The target is a transcription termination/antitermination NusG family protein from Erysipelotrichaceae.

Target sequence: MNWYIVHVKSGKCQEIIDYLNTDQNIYAFLPKMEKWFSNSHIKEFQTSYMYPDYIFIRTSLNQEEFKMKYDDFFRSIRQMADLLEYDGMIALTSVEQMLLEKMFDNQDVIKHSTGHIVDSHLMINEGPLIGLEKRIKKIDRHKRVAILDCNIFGRIMKVPLEVISKS

Starting minibinder sequence: MKFLSKEVNPENYEKAFKEIEEVVKKFKEEGSDEILKSLTIIKKILLKYGIDIPPPPAVIKELQSQ

Backbone model:
């Protein structure tokens, strides 16, 4: 399965997604994850977009087939969006793609994990980080995130983690 | 065209083109600026008639020529 990335400049993500998803060989989506919100009124995980201006595309089409079908379309909307995987633009590495594939649920959401810290060792009890413990570089308990050993779009990958106890 | 599992006969192209002309006419008559929605409808028309290619560049240009 091949992945492509579209960077949207105009806020027309859903309309572009709708066009792409008319093709049975295309699954276009905006990835989401749970994020911890904390203010004087709210302390909870809420679902939000991970990359609100980046459309992710999964497809069985190879690069030549995808270009043949969509090159004129993307040229026609170039004021609104750029297809990133051509001409040396940033693309997902195989590791980045594998991590996202493992962590997304069937609704394209990364839900929070829960865990414990015992003598400086993190143990994951529930959630998508089970089996990915060696990828966790750092934990921020205040922000309820685990910092992974990868960067996507020049940004450190942070995924939701609630540490229930530390001893 | 090469993505179709069978040859598309000329009658299906004709039917699809007539429906596409109506979408383009309506878009222009209403003064719409929703080109992406119109392109989505046009792509669905093509697929309905077994034509698994993108909207032709001429159609895109017609929608852009307001």
């Amino acid at each position: 399965m091949n992945w492509y990335i579209v960077h949207v400049k105009s806020g027309k993500c859903q309309e572009i997604i709708d066009y792409l998803n008319t093709d049975q060989n295309i699954y276009a989506f905006l990835p989401k994850m749970e994020k911890w919100f904390s203010n004087s009124h709210i302390k909870e995980f809420q679902t939000s977009y991970m990359y609100p201006d980046y459309i992710f595309i999964r497809t069985s089409l190879n690069q030549e087939e995808f270009k043949m079908k969509y090159d004129d379309f993307f040229r026609s909307i170039r004021q609104m969006a750029d297809l990133l995987e051509y001409d040396g633009m940033i693309a997902l590495t195989s590791v980045e793609q594998m991590l996202l594939e493992k962590m997304f649920d069937n609704q394209d959401v990364i839900k929070h994990s829960t865990g414990h810290i015992v003598d400086s060792h993190l143990m994951i009890n529930e959630g998508p980080l089970i089996g990915l413990e060696k990828r966790i570089k750092k934990i921020d308990r205040h922000k309820r995130v685990a910092i992974l050993d990868c960067n996507i779009f020049g940004r450190i990958m942070k995924v939701p983690l609630e540490v229930i106890s530390k001893s | 065209m090469k993505f179709l599992s069978k040859e598309v006969n000329p009658e299906n192209y004709e039917k699809a083109f007539k429906e596409i002309e109506e979408v383009v006419k309506k878009f222009k008559e209403e003064g719409s600026d929703e080109i992406l929605k119109s392109l989505t409808i046009i792509k669905k028309i093509l697929l309905k008639y077994g034509i698994d290619i993108p909207p032709p560049p001429a159609v895109i240009k017609e929608l852009q020529s307001q």

All structures and binding outcomes here are computed rather than measured.

## Mutant 1

Problem: Can I order I35V+Q64M without worrying about losing binding?

Solution: Yes, binding is predicted to improve on the starting design. In binder helix 3, M64 trades glutamine's hydrogen bond to the target's S76 backbone for light contact with target S76 and M80. In helix 2, V35 loses isoleucine's marginal contact with M80. Methionine may suit this partly nonpolar patch, but neither substitution is tested alone. Both carry forward into the reference, the best design so far, on which each new mutant is built.

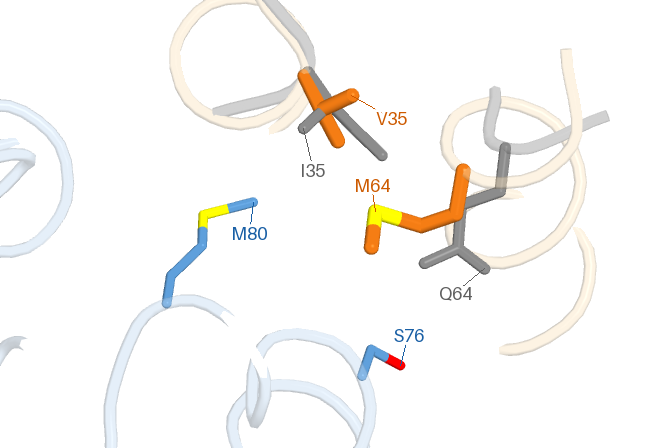
I35V+Q64M, with old side chains in gray, new ones in orange, and target S76 and M80 in blue. Dashes in these pictures mark polar contacts in a single prediction; only those that persist from model to model count as bonds in the text.

## Mutant 2

Problem: Should I prioritize K44Y when choosing which binders to make?

Solution: No, predicted binding falls, and the reference stays. Tyrosine rests against target T22 as lysine does, but its helix 2 neighbors T40 and K43 lose their contacts with target Y19. The bulky ring may shift how the helix sits.

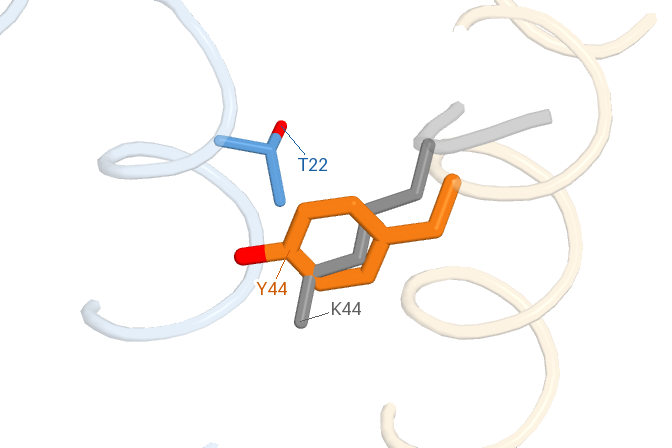
K44Y beside target T22.

## Mutant 3

Problem: How should K43R+D52V be ranked against the reference in binding the target?

Solution: Far below it in predicted binding, with no reliable bound structure. In the reference, binder K43 hydrogen-bonds to the target's T22, Y70 and Y19 backbone, while binder loop residue D52 forms a salt bridge with target K69. Valine cannot keep that bridge, and arginine may fit lysine's network poorly, so either could be responsible.

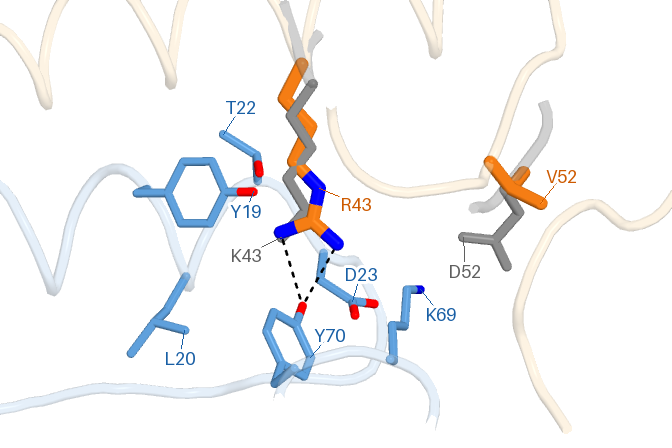
K43R+D52V with target Y19, T22, K69 and Y70.

## Mutant 4

Problem: Would ordering F3W give me a better binder than I have now?

Solution: No, an equivalent binder is predicted, and F3 stays. This binder loop residue only grazes target M68, and tryptophan finds no lasting contact, suggesting that the position contributes little.

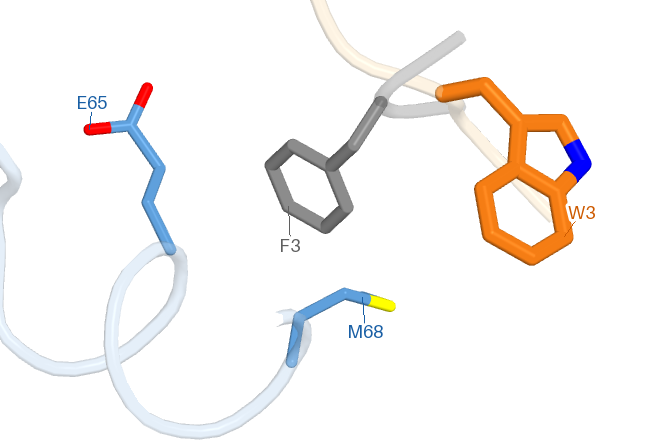
F3W near target E65 and M68.

## Mutant 5

Problem: True or false: with D52K, the binder no longer binds the target as well as the reference.

Solution: True, it is predicted to bind far less well, and its placement becomes uncertain. The substitution puts a positive charge where the binder's loop had a salt bridge with target K69. Attraction probably turns into repulsion, which argues for keeping D52.

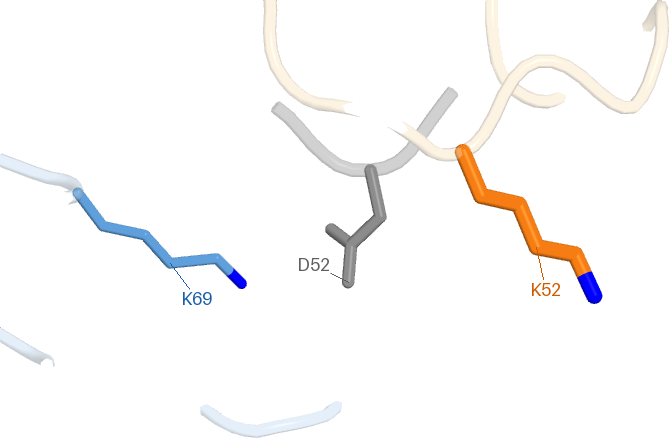
D52K beside target K69.

## Mutant 6

Problem: Can I order T40W without worrying about losing binding?

Solution: No, predicted binding drops sharply. The small threonine in binder helix 2 lies against target Y19. Tryptophan probably needs more room than this spot offers, though the mutant yields no dependable complex in which to check.

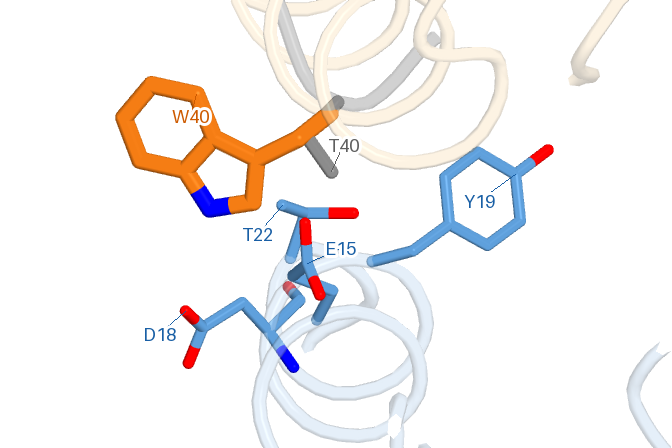
T40W laid onto the reference's pose, with target E15, D18, Y19 and T22.

## Mutant 7

Problem: Should I prioritize K44E when choosing which binders to make?

Solution: No, deprioritize it, as computed binding falls. Glutamate keeps lysine's contact with target T22, so the contacts do not explain the loss. Both K44E and K44Y remove a positive charge, which may be useful opposite a stretch of target bearing D18 and D23.

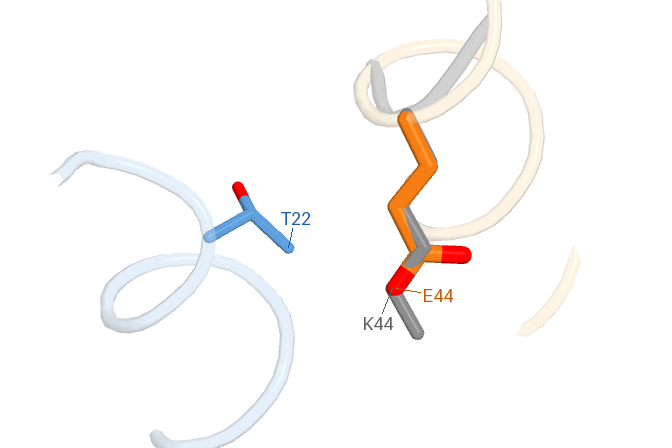
K44E beside target T22.

## Mutant 8

Problem: How should K43S+K44S be ranked against the reference?

Solution: Far below it in predicted binding, and no convincing complex emerges. Both helix 2 lysines normally touch target T22, and K43 also hydrogen-bonds to target Y19, T22 and Y70. Serine is uncharged and probably too short to reach these partners. Each substitution's share of the loss is unknown.

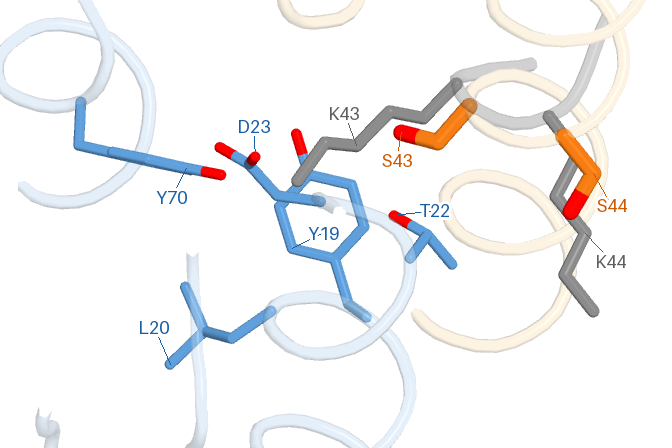
K43S+K44S with target Y19, T22, D23 and Y70.

## Mutant 9

Problem: Would ordering L47Q give me a better binder than I have now?

Solution: No, a worse binder is expected. In binder helix 2, leucine's nonpolar contact with target T22 gives way to a hydrogen bond with that residue's backbone. A new hydrogen bond must compete with water, and this one may not repay the lost packing.

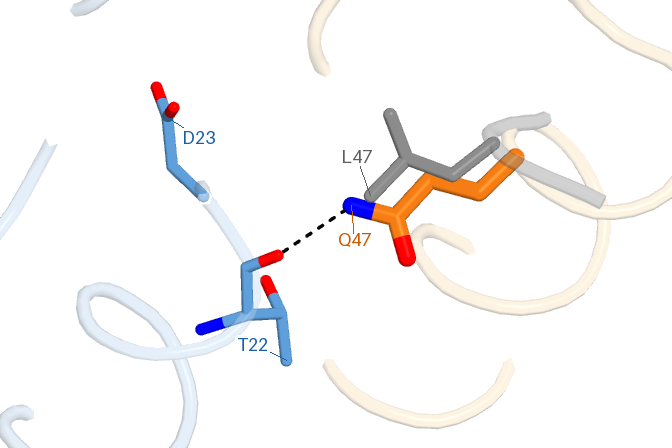
L47Q near target T22 and D23.

## Mutant 10

Problem: True or false: with L36S, the binder no longer binds the target as well as the reference.

Solution: True, predicted binding is much weaker, with no trustworthy bound arrangement. From binder helix 2, L36 nestles among target K12, E15, I16, F73 and M80. Small, polar serine probably leaves the hydrophobic part of this patch unfilled.

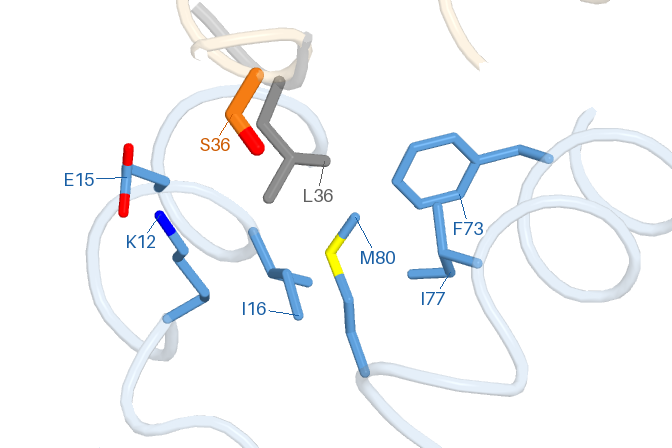
L36S laid onto the reference's pose, with target K12, E15, I16, F73 and M80.

## Mutant 11

Problem: Can I order L36M without worrying about losing binding?

Solution: Yes, binding is predicted to improve, and L36M joins the reference. Methionine keeps target E15, I16 and M80, gives up K12 and F73, and reaches Y19. Unlike serine it is hydrophobic, and its flexibility may let the binder settle differently. Consistent with that, binder I60 gains contact with target F73 and S76, although binder L39 leaves F73, and both T40's packing and K43's hydrogen bond with target Y19 are lost.

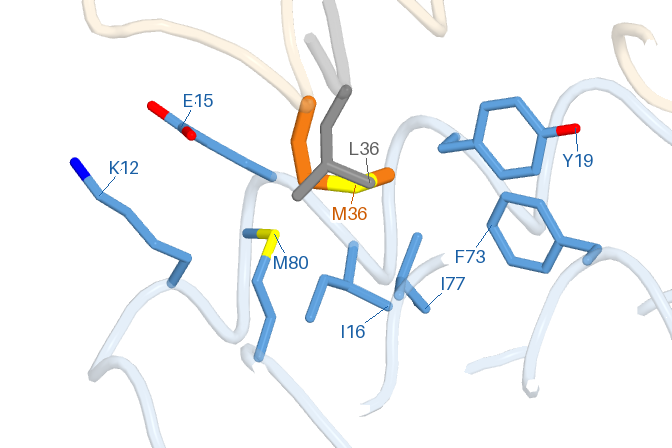
L36M among target E15, I16, Y19, F73 and M80.

## Mutant 12

Problem: Should I prioritize K43R+L47K when choosing which binders to make?

Solution: No, modelled binding falls. In helix 2, R43 still touches target Y19 and adds a salt bridge to D23 and a hydrogen bond to Y70, but lies near the target's positive K69. Binder K47 exchanges packing against target T22 for hydrogen bonds to its backbone and to target Q24. Repulsion or the loss of leucine, as in L47Q, may outweigh the new polar contacts.

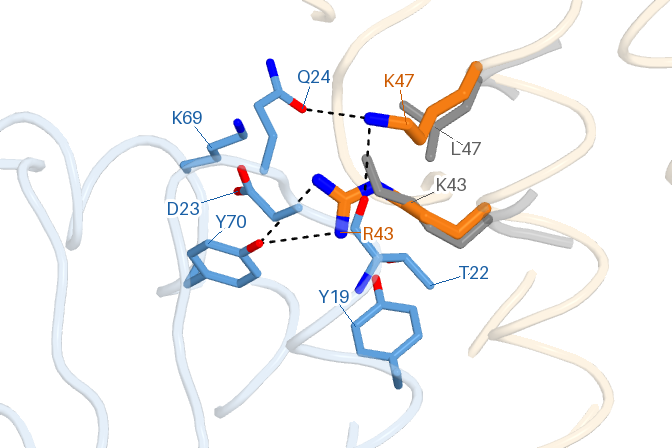
K43R+L47K with target Y19, T22, D23, Q24, K69 and Y70.

## Mutant 13

Problem: How should P54D be ranked against the reference?

Solution: Level with it in predicted binding, so P54 stays. This binder loop proline rests against target K69, Y70 and F73. Aspartate keeps only the F73 contact and adds a hydrogen bond to target Y19. That gain may be offset by lost packing and the cost of placing a charge among aromatic rings.

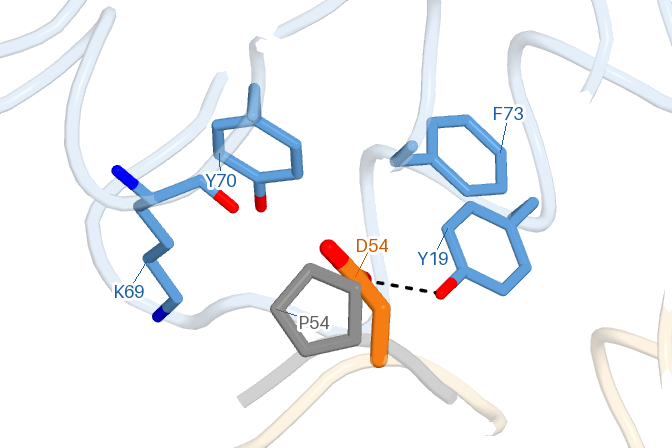
P54D with target Y19, K69, Y70 and F73.

## Mutant 14

Problem: Would ordering K26E give me a better binder than I have now?

Solution: No, the prediction is a worse binder. Neither side chain makes lasting target contact from this position in binder helix 1, so the contacts offer no explanation. An effect on overall charge or the binder's own fold is possible.

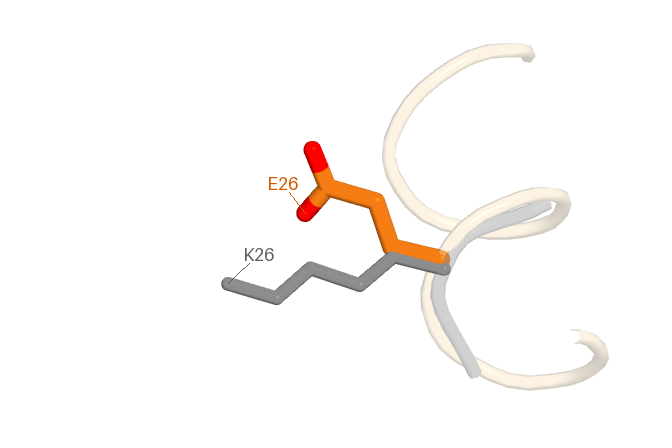
K26E, with no target residue close enough to draw.

## Mutant 15

Problem: True or false: with L39V+L47M, the binder no longer binds the target as well as the reference.

Solution: True, it is expected to bind less well. Binder V39 still meets target Y19, but M47 only brushes target T22, and binder K44 loses its contact there. Helix 2 may sit less snugly, though the effects of the two substitutions cannot be separated.

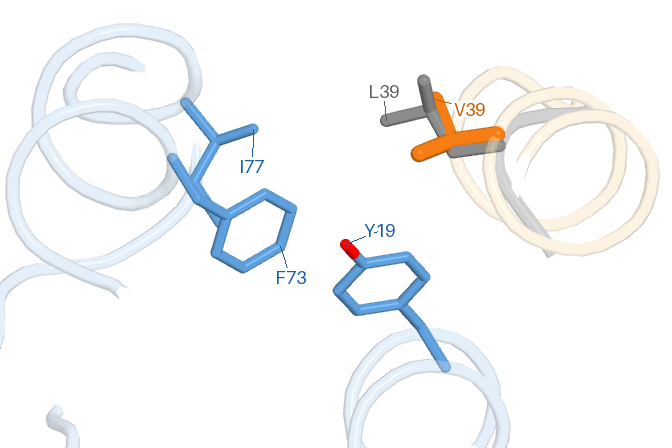
L39V with target Y19, F73 and I77.

## Mutant 16

Problem: Can I order P54N without worrying about losing binding?

Solution: Yes, computed binding improves, and P54N joins the reference. Asparagine preserves the loop proline's packing against target Y70 and F73 while hydrogen-bonding to target Y19 and the K69 backbone. Its amide is neutral and can donate a hydrogen bond to a backbone carbonyl, which may explain why it helps where the similarly sized aspartate does not.

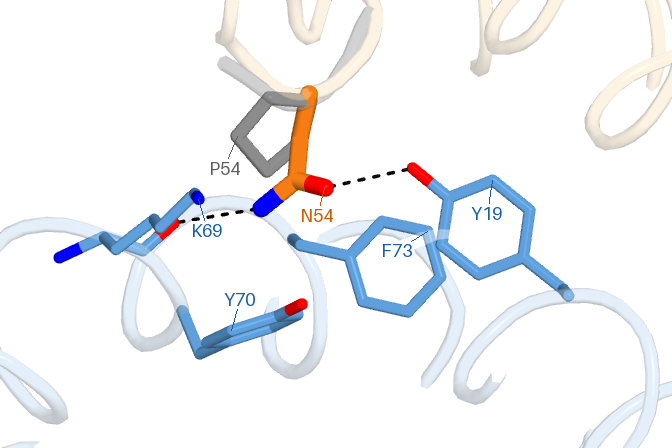
P54N with target Y19, K69, Y70 and F73.

## Mutant 17

Problem: Should I prioritize M36K+N54L when choosing which binders to make?

Solution: No, predicted binding falls steeply, and the binder cannot be placed with confidence. Lysine brings a charge to the helix 2 position that contacts hydrophobic target I16 and M80. In the loop, leucine cannot make asparagine's side-chain hydrogen bonds to target Y19 and K69. Either change, or both, could account for the loss.

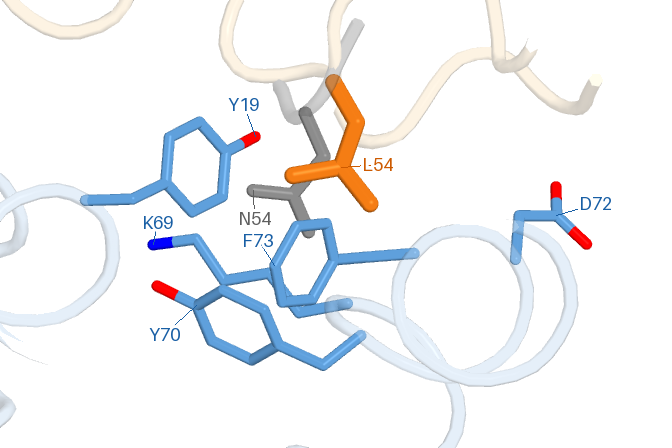
N54L with target Y19, K69, Y70, D72 and F73.

## Mutant 18

Problem: How should L39A be ranked against the reference?

Solution: Below it in predicted binding, so L39 stays. Alanine still touches target Y19 from helix 2, and binder M36 even gains contact with target F73, so no lost contact explains the result. The smaller side chain probably buries less nonpolar surface, which would also fit the outcome of L39V+L47M.

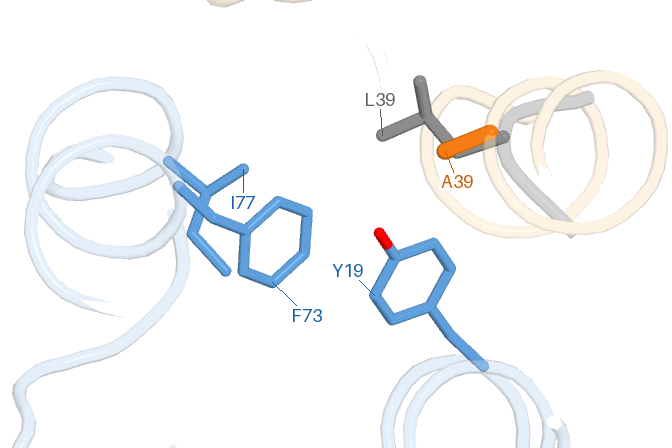
L39A with target Y19, F73 and I77.

## The final design

The best design is mutant 16, which carries I35V+L36M+P54N+Q64M and is predicted to bind far better than the start, with a confidently modelled interface.

Final sequence: MKFLSKEVNPENYEKAFKEIEEVVKKFKEEGSDEVMKSLTIIKKILLKYGIDINPPPAVIKELMSQ

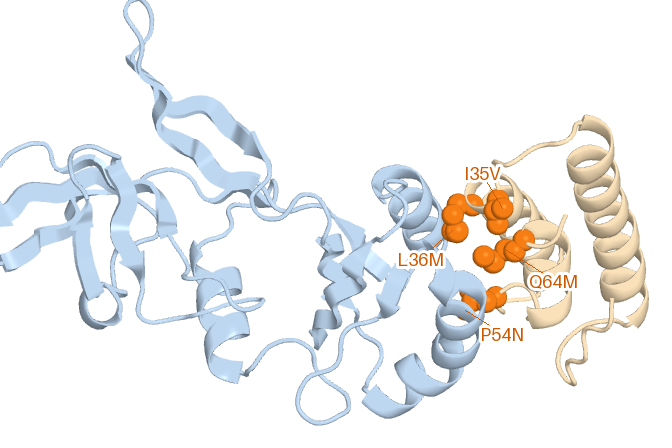
The final complex, with the target in pale blue, the binder in pale orange, and side chains that differ from the start as orange spheres.

The predictions favor a binder that lays helix 2 along target E15, I16, Y19 and T22. Binder position 36 needs a sizable hydrophobic side chain, with methionine the best tried. Leucine is preferred at 39 and 47, compact threonine at 40, and lysine at 44. Lysine also looks safest at 43, although it is never changed alone.

In the binder's following loop, the predictions favor an acidic D52 opposite target K69, and a neutral amide at 54 that hydrogen-bonds while resting against target Y70 and F73. In helix 3, nonpolar I60 and M64 cover target F73, S76, Q79 and M80, though their individual contributions are untested.

The predictions argue against a small polar residue at binder position 36, a shortened side chain at 39, a bulky ring at 40 or 44, a polar replacement at 47, and charge reversal at 26, 44 or 52.